# Editing a minibinder against KhpA

The target is the bacterial RNA-binding protein KhpA.

Target sequence: MADQVEDIVSLVESVVVPLIDYPDEFEIVGNETDGTLLVEMRVNPEDAGKVIGRQGRVIKAIRTLARAAASRANMHVEVELLD

Starting binder: PSVEEKLLEILKKFLSPKEFLYFQKLIDVIIYAAKDGMSREDVELLPELFVEIFENFAKKNGHPSGSSEAVEEIIEPFKKFLEKIIRQREEEHQ

The two are predicted to dock like this:
């Protein structure tokens, strides 16, 4: 259970970090409750648009990858970029 | 040569060894998502993620124009490859 959460968090980190200019300001945490993993992340404000992408397409793609990984672990995942 | 082999060959031209490793892993995860039963709509967003990451690496390495040619060579074969995987998955579930 804890190893599966860490694997999903690491996946999200691995695709977000290459998109951003200020990786030292990147923060990510995962919290699992009732089979749902909530992954919350923060980036430098100048990087937020890079993670969201045009029409939200990048963050939607990140969510798709995370959902695929969570499906293997029989978990539901939500990925949120915090203010 | 397979589409995957062609993609990796093109990527090697523009990326450092560390960047290449990121893209290898990214391609593997994208293929898994396509096989796992994610919706066609969701999977079709994954090449956009791939391109965004690639262009950012190329920009940081001073190759924004060279990256545009690589994107043109990569993106359509990659999309077609994913479409083939989804079609095969859908046919197995008839």
């Amino acid at each position: 259970m804890a190893d599966q959460v860490e694997d999903i968090v690491s996946l999200v980190e691995s695709v977000v970090v290459p998109l951003i200019d200020y990786p030292d300001e990147f923060e990510i945490v995962g919290n699992e409750t009732d089979g749902t993993l909530l992954v919350e992340m923060r980036v430098n404000p100048e990087d937020a648009g890079k993670v969201i992408g045009r029409q939200g397409r990048v963050i939607k793609a990140i969510r798709t990858l995370a959902r695929a990984a969570a499906s293997r672990a029989n978990m539901h995942v939500e990925v949120e970029l915090l203010d | 040569p397979s589409v995957e082999e062609k993609l990796l060959e093109i990527l090697k031209k523009f990326l450092s060894p560390k960047e290449f490793l990121y893209f290898q892993k990214l391609i593997d995860v994208i293929i898994y998502a396509a096989k796992d039963g994610m919706s066609r709509e969701d999977v079709e967003l994954l090449p956009e993620l791939f391109v965004e990451i690639f262009e950012n690496f190329a920009k940081k390495n001073g190759h924004p124009s060279g990256s545009s040619e690589a994107v043109e060579e990569i993106i359509e074969p990659f999309k077609k490859f994913l479409e083939k995987i989804i079609r095969q998955r859908e046919e197995e579930h008839q």

All structures and binding effects described here are computed predictions, not measurements.

## Mutant 1: L49I+K60N

Should L49I+K60N be adopted, the target is predicted to be held far more weakly than by the starting design, which remains the baseline. In binder helix 3, L49 rests against target A61, I62 and L65, whereas I49 reaches only A61. Isoleucine branches close to the backbone, which may limit its reach. Binder N60 also loses the hydrogen bond that lysine makes to the backbone of target I20, so either edit could be responsible.

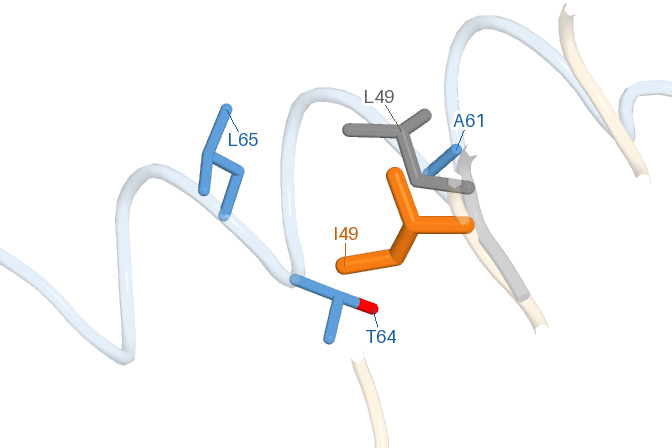
L49I near target A61, T64 and L65, with the old binder overlaid on the new pose, the old side chain gray, the new one orange and target residues blue. Dashes in these pictures mark polar contacts in a single prediction; the discussion ignores those that don't recur across predictions.

## Mutant 2: L46Y+N56W

Note: L46Y+N56W is expected to weaken the complex, so the baseline stays. In helix 3, Y46 meets the same target residues as leucine: A61, T64 and L65. W56 leans on target P18 but gives up asparagine's hydrogen bond to that backbone. Binder M38 leaves target R67 and A68, and binder D42 loses its salt bridge to R67. The two bulky rings may be hard to accommodate.

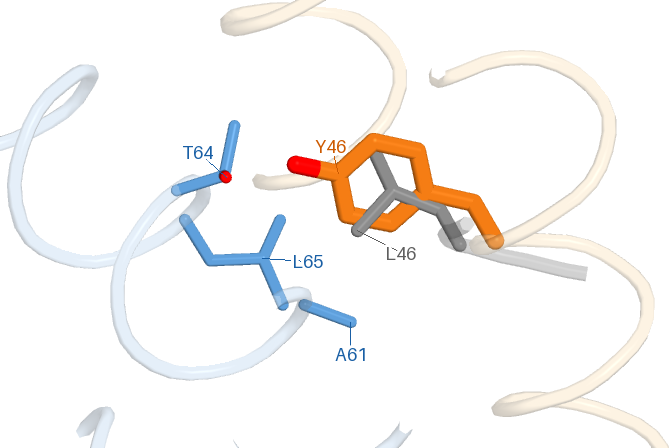
L46Y with target A61, T64 and L65.

## Mutant 3: K35R+E44D

Predicted binding with K35R+E44D improves, and this becomes the baseline. Both edits preserve charge. Position 35 in helix 2 has no lasting target contact before or after, while D44 in helix 3 newly grazes target R57. Binder N56 settles against target P18. The M38 and D42 contacts lost in mutant 2 vanish here too, so the contacts do not readily explain the gain.

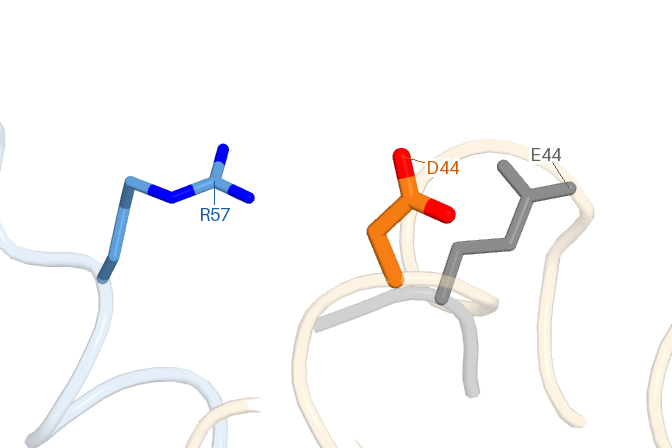
E44D beside target R57.

## Mutant 4: D36K+E48D+I75H

The D36K+E48D+I75H substitutions enhance predicted affinity, and all are carried forward. In helix 3, the shorter D48 keeps the salt bridge to target R57. K36 in helix 2 drops aspartate's hydrogen bond to target S71, and position 75 in helix 4 stays off the interface. Binder V29 gains target A69 and binder M38 gains T64, while binder L46 loses L65. No single edit can be credited, but the bond from position 36 appears dispensable.

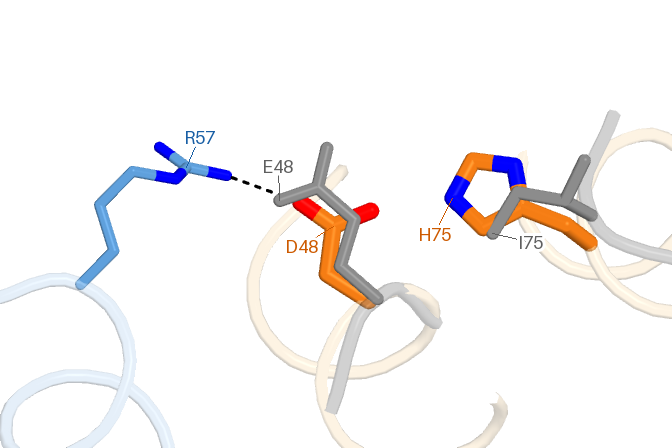
E48D and I75H, with target R57.

## Mutant 5: Y32S+L49W

Should Y32S+L49W be adopted, the target is predicted to be held more weakly, so the baseline stands. Y32 in helix 2 lies across target A68 and R72, and the small serine loses both. W49 spreads over target V15, R57, V58, A61 and L65, but leaves I62. The pose shifts, and binder Y22 slides from target S14 to V15 and P18. Tryptophan may gain its extra contacts at the cost of displacing the binder.

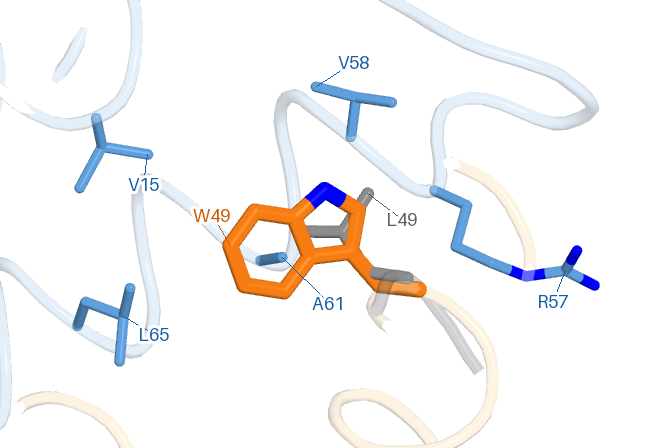
L49W among target V15, R57, V58, A61 and L65, with the old binder overlaid on the new pose.

## Mutant 6: V29L+N56S

Note: V29L+N56S is expected to strengthen the complex, and it becomes the baseline. In helix 2, V29 touches target L65 and A69; the longer leucine keeps these and adds L11 and A68, plausibly filling that nonpolar patch better. S56 stays against target P18 and restores a hydrogen bond to its backbone. Binder Y32 also gains a hydrogen bond to target S71, and binder L46 regains L65. Either edit, or both, may contribute.

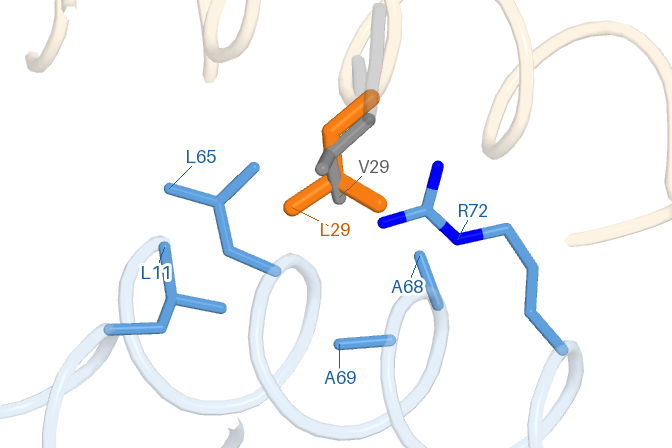
V29L with target L11, L65, A68, A69 and R72.

## Mutant 7: L46I+K59R

Predicted binding with L46I+K59R holds about level, and the baseline is kept. Like leucine, I46 covers target A61, T64 and L65, while binder position 59 makes no stable target contact in either form. Binder E41 gains a salt bridge to target K60, and D42 a hydrogen bond to target T64. These may offset binder L26 and L45 losing target L65 and A61, respectively.

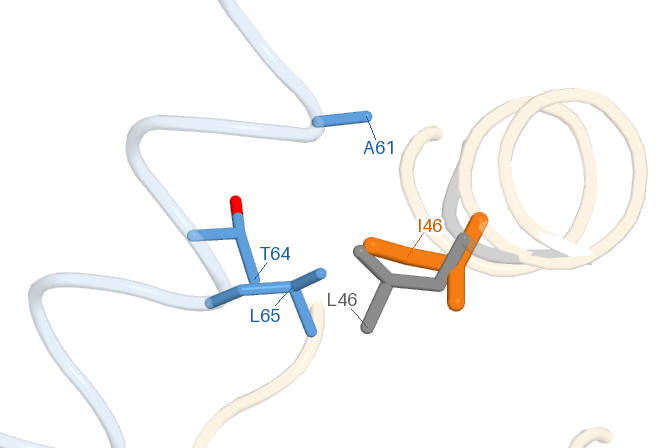
L46I against target A61, T64 and L65.

## Mutant 8: Y32L+L49F

The Y32L+L49F substitutions sharply reduce predicted affinity and are dropped. L32 only skims target R72, losing tyrosine's contact with A68 and its hydrogen bond to S71. F49 keeps target A61 but trades L19 and I62 for V58. As in mutant 5, the pose moves and binder Y22 leaves target S14. Both mutants remove Y32 and put a ring at 49, so these effects cannot be separated.

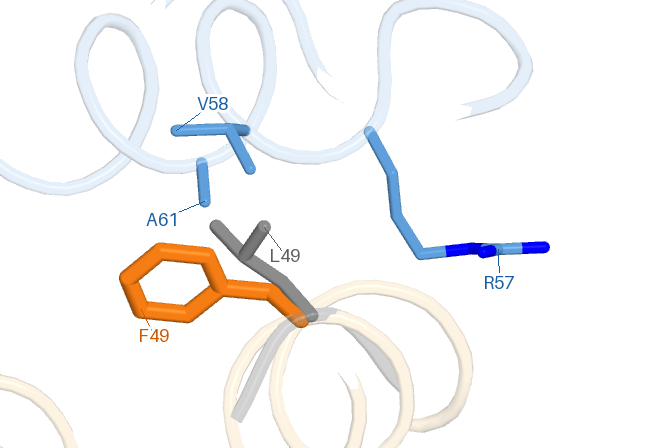
L49F near target R57, V58 and A61, with the old binder overlaid on the new pose.

## Mutant 9: L26Y+I30V+S56D

Should L26Y+I30V+S56D be adopted, the target is predicted to be held much more weakly, so the baseline stays. In helix 2, Y26 still meets target L65, and V30 brushes it as isoleucine does. D56 loses the hydrogen bond to target P18, where a carboxylate is a poor partner for a backbone carbonyl. Binder L29 loses target L65 and binder Y22 loses its bonds to S14, perhaps because the larger Y26 crowds these neighbors.

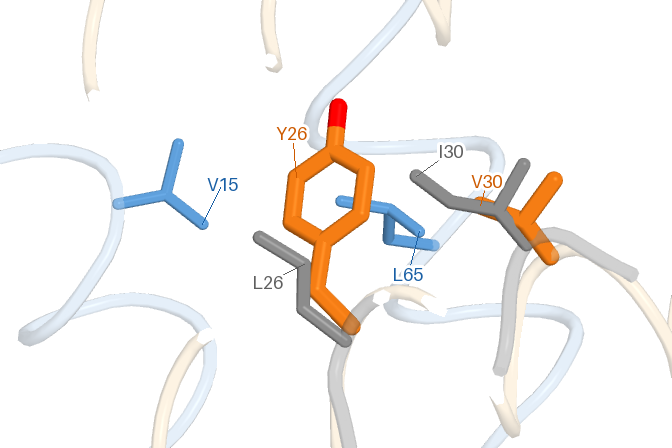
L26Y and I30V near target V15 and L65.

## Mutant 10: L46I+E90D

Note: L46I+E90D is expected to leave the complex about as strong as before, and the baseline is retained. I46 again preserves contact with target A61, T64 and L65, with the same surrounding changes as in mutant 7. Position 90 in helix 4 is off the interface with either acid. Together, the two mutants suggest that leucine and isoleucine are nearly interchangeable at 46.

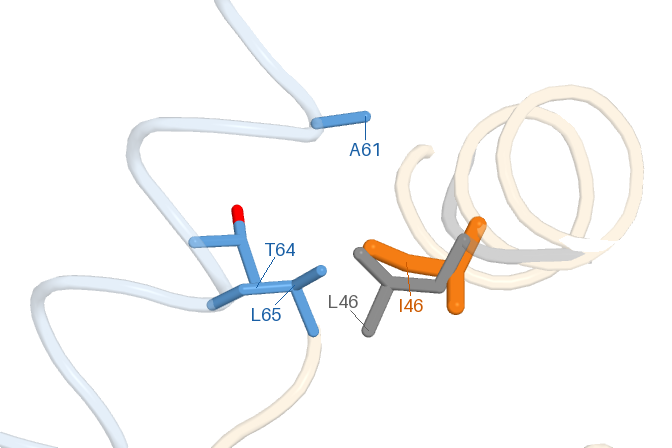
L46I alongside target A61, T64 and L65.

## Mutant 11: L45F+I53S

Predicted binding with L45F+I53S worsens greatly, and neither edit is kept. In helix 3, L45 spans target R57, K60 and A61, but the rigid F45 ring meets only R57. I53 covers target V15 and P18, whereas the small, polar S53 scarcely reaches P18. Binder L29 also loses target L65. Reduced nonpolar burial at both edited sites is a likely cause.

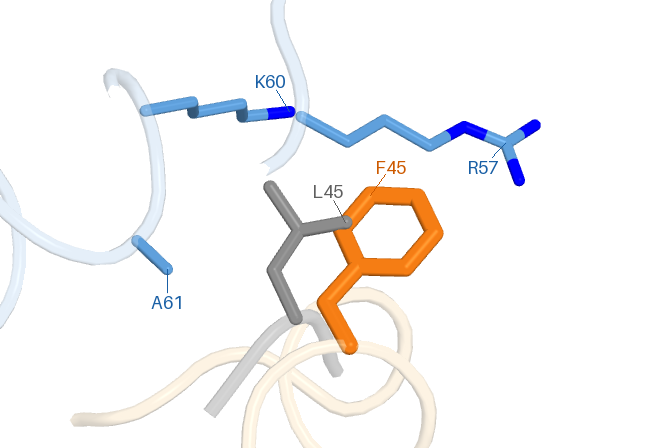
L45F with target R57, K60 and A61.

## Mutant 12: L29N+L46Y

The L29N+L46Y substitutions strongly reduce predicted affinity, leaving the baseline in place. N29 retains target L11 but loses L65, A68 and A69, a surface that offers little to a polar amide. Y46 keeps target A61 and L65 but loses T64. Binder Y22 and Y32 each lose a hydrogen bond to the target. Y46 also appears in the unfavorable mutant 2, so asparagine may not be the only cause.

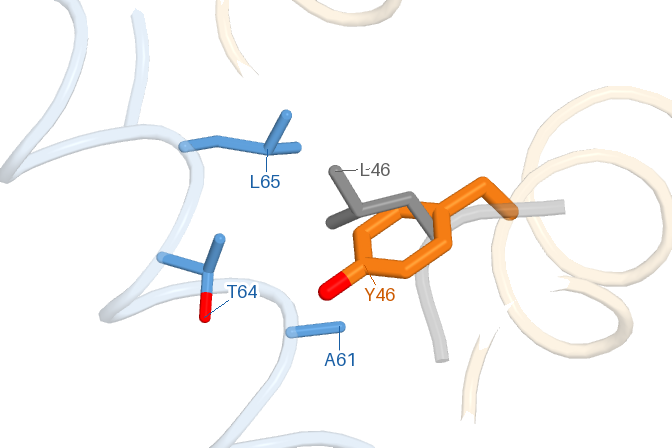
L46Y near target A61, T64 and L65.

## Mutant 13: S16T+G66V+E90D

Should S16T+G66V+E90D be adopted, the target is predicted to be held about equally tightly, and the baseline stays. Binder position 16 lies in a loop, and 66 and 90 lie in helix 4. None makes lasting contact with the target before or after, which fits the neutral result.

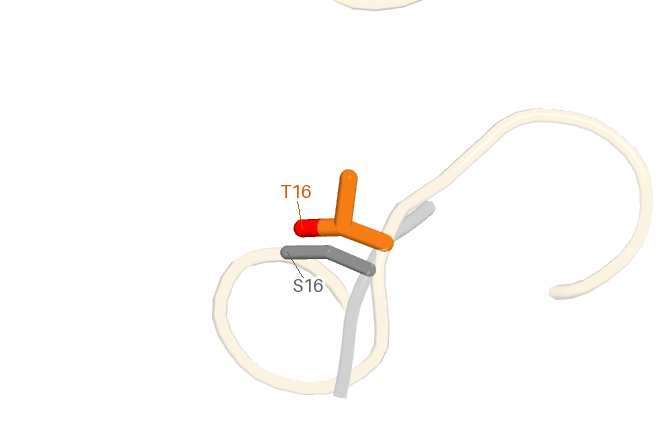
S16T, with no target residue near enough to be drawn.

## Mutant 14: L49I+E52A

Note: L49I+E52A is expected to weaken the complex considerably and is set aside. I49 touches target V58 in place of L19, A61 and I62, and binder L26 loses target L65. Nearby in helix 3, E52 only grazes target L19 and V58, and alanine still grazes L19. The larger contact change is at 49, which, together with mutant 1, suggests that leucine's shape matters here.

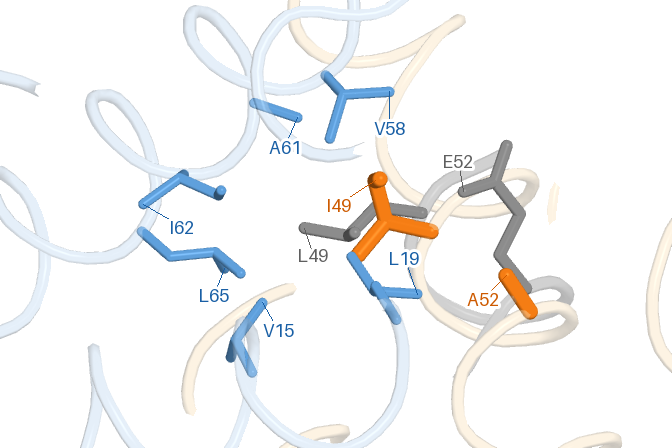
L49I and E52A among target V15, L19, V58, A61, I62 and L65.

## Mutant 15: Y22I+M38L+F50V

Predicted binding with Y22I+M38L+F50V worsens, so the baseline is unchanged. Y22 in helix 2 hydrogen-bonds to both the side chain and backbone of target S14; isoleucine stays close but has no hydroxyl to make those bonds. In the loop, M38 reaches target R67 and A68, while the shorter L38 only skims T64. Binder position 50 has no steady target contact, though shrinking it could loosen the binder's own packing.

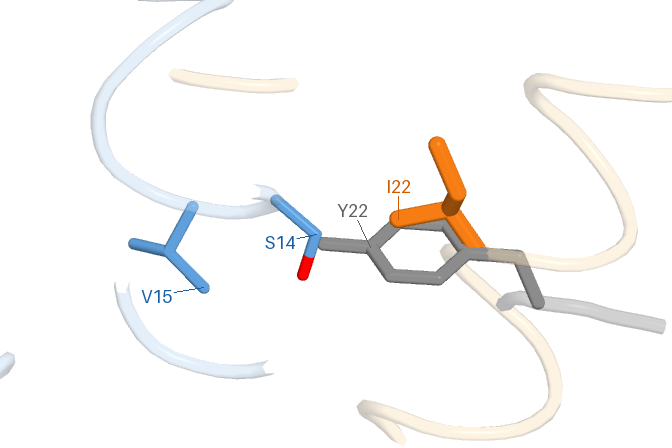
Y22I beside target S14 and V15.

## Mutant 16: Y32A+L46I+I53A

The Y32A+L46I+I53A substitutions greatly reduce predicted affinity and are not kept. A32 loses target A68 and S71 and hardly reaches R72. A53 leaves target V15 and P18 for L19, I46 loses target T64, and the pose shifts. Since L46I is tolerated in mutants 7 and 10, the two alanines are the likelier cause, each removing a large contact surface.

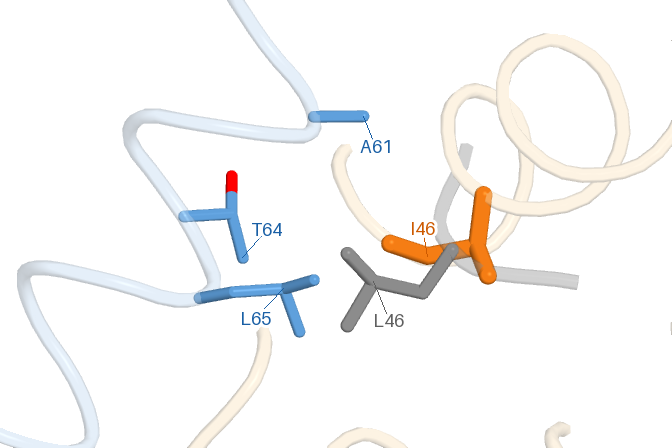
L46I next to target A61, T64 and L65.

## Mutant 17: Y22I+Y32G

Should Y22I+Y32G be adopted, the target is predicted to be held far more weakly, so the baseline stands. I22 loses the hydrogen bonds to target S14 and now only brushes it. G32 has no side chain to meet target A68, S71 or R72, and glycine may also destabilize helix 2. Both tyrosines combine packing with hydrogen bonding, which neither replacement can do.

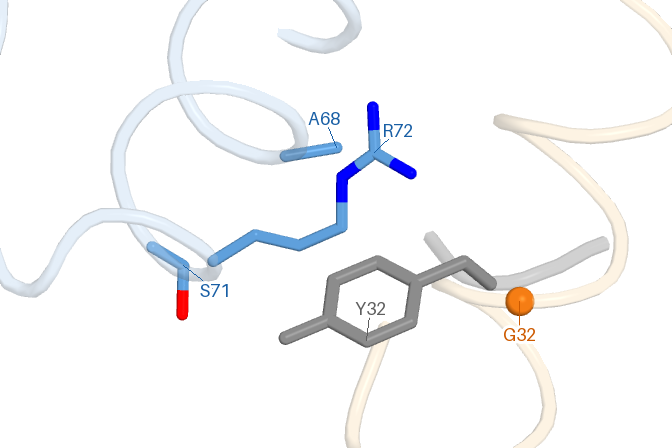
Y32G facing target A68, S71 and R72.

## Mutant 18: L26F+F57L

Note: L26F+F57L is expected to weaken the complex markedly, and the baseline is kept. F26 still meets target L65, and binder L57 in helix 3 still meets target P18, so the direct contacts explain little. Elsewhere, binder Y22 loses its bond to the backbone of target S14, and binder Y32 its bond to S71. A ring at 26 may crowd the interface, as suspected in mutant 9, or leucine may cover the proline less well than phenylalanine.

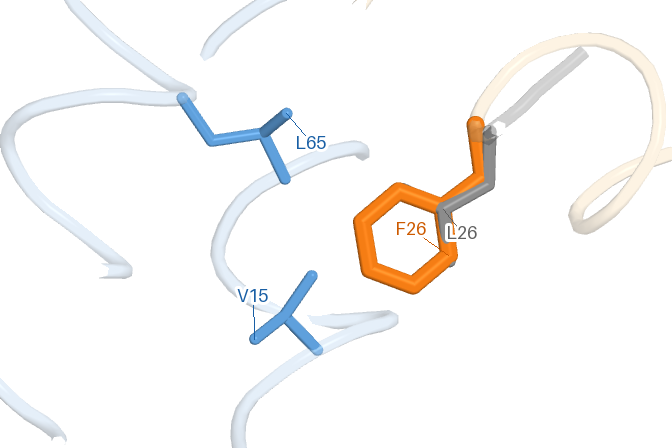
L26F near target V15 and L65.

## Final design

The best design is mutant 6, which carries V29L+K35R+D36K+E44D+E48D+N56S+I75H. It is predicted to bind far better than the starting design, and its interface is modelled with confidence.

Final sequence: PSVEEKLLEILKKFLSPKEFLYFQKLIDLIIYAARKGMSREDVDLLPDLFVEIFESFAKKNGHPSGSSEAVEEIHEPFKKFLEKIIRQREEEHQ

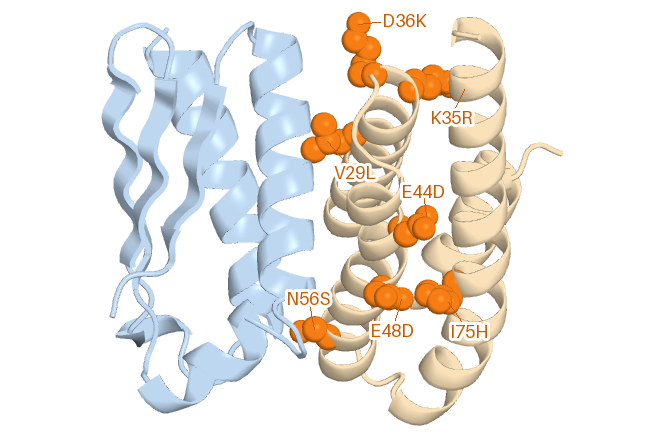
The whole final complex, with the target pale blue, the binder pale orange and side chains that differ from the start as orange spheres.

## What the predictions favor against KhpA

The predictions favor aliphatic side chains from binder helices 2 and 3 on the target's helical face. Leucines at 26 and 29 cover target L65, with L29 extending to L11, A68 and A69. Binder L45 spans target R57, K60 and A61, and binder L49 meets L19, A61 and I62. Position 46 accepts leucine or isoleucine, while binder I53 and F57 supply nonpolar cover for target P18.

Around this center, the favored design has tyrosines at 22 and 32, which pack and hydrogen-bond at target S14 and S71, respectively. A serine at 56 bonds to the backbone of target P18, and binder M38 lies against R67 and A68. Acids at binder 42 and 48 pair with target R67 and R57.

The predictions disfavor mutants with aromatic rings at 26, 45, 46 or 49, isoleucine at 49, asparagine at 29, small residues at 53, tryptophan or aspartate at 56, or either interface tyrosine replaced. These edits all come in combination with others, so the preference at any one position remains an inference.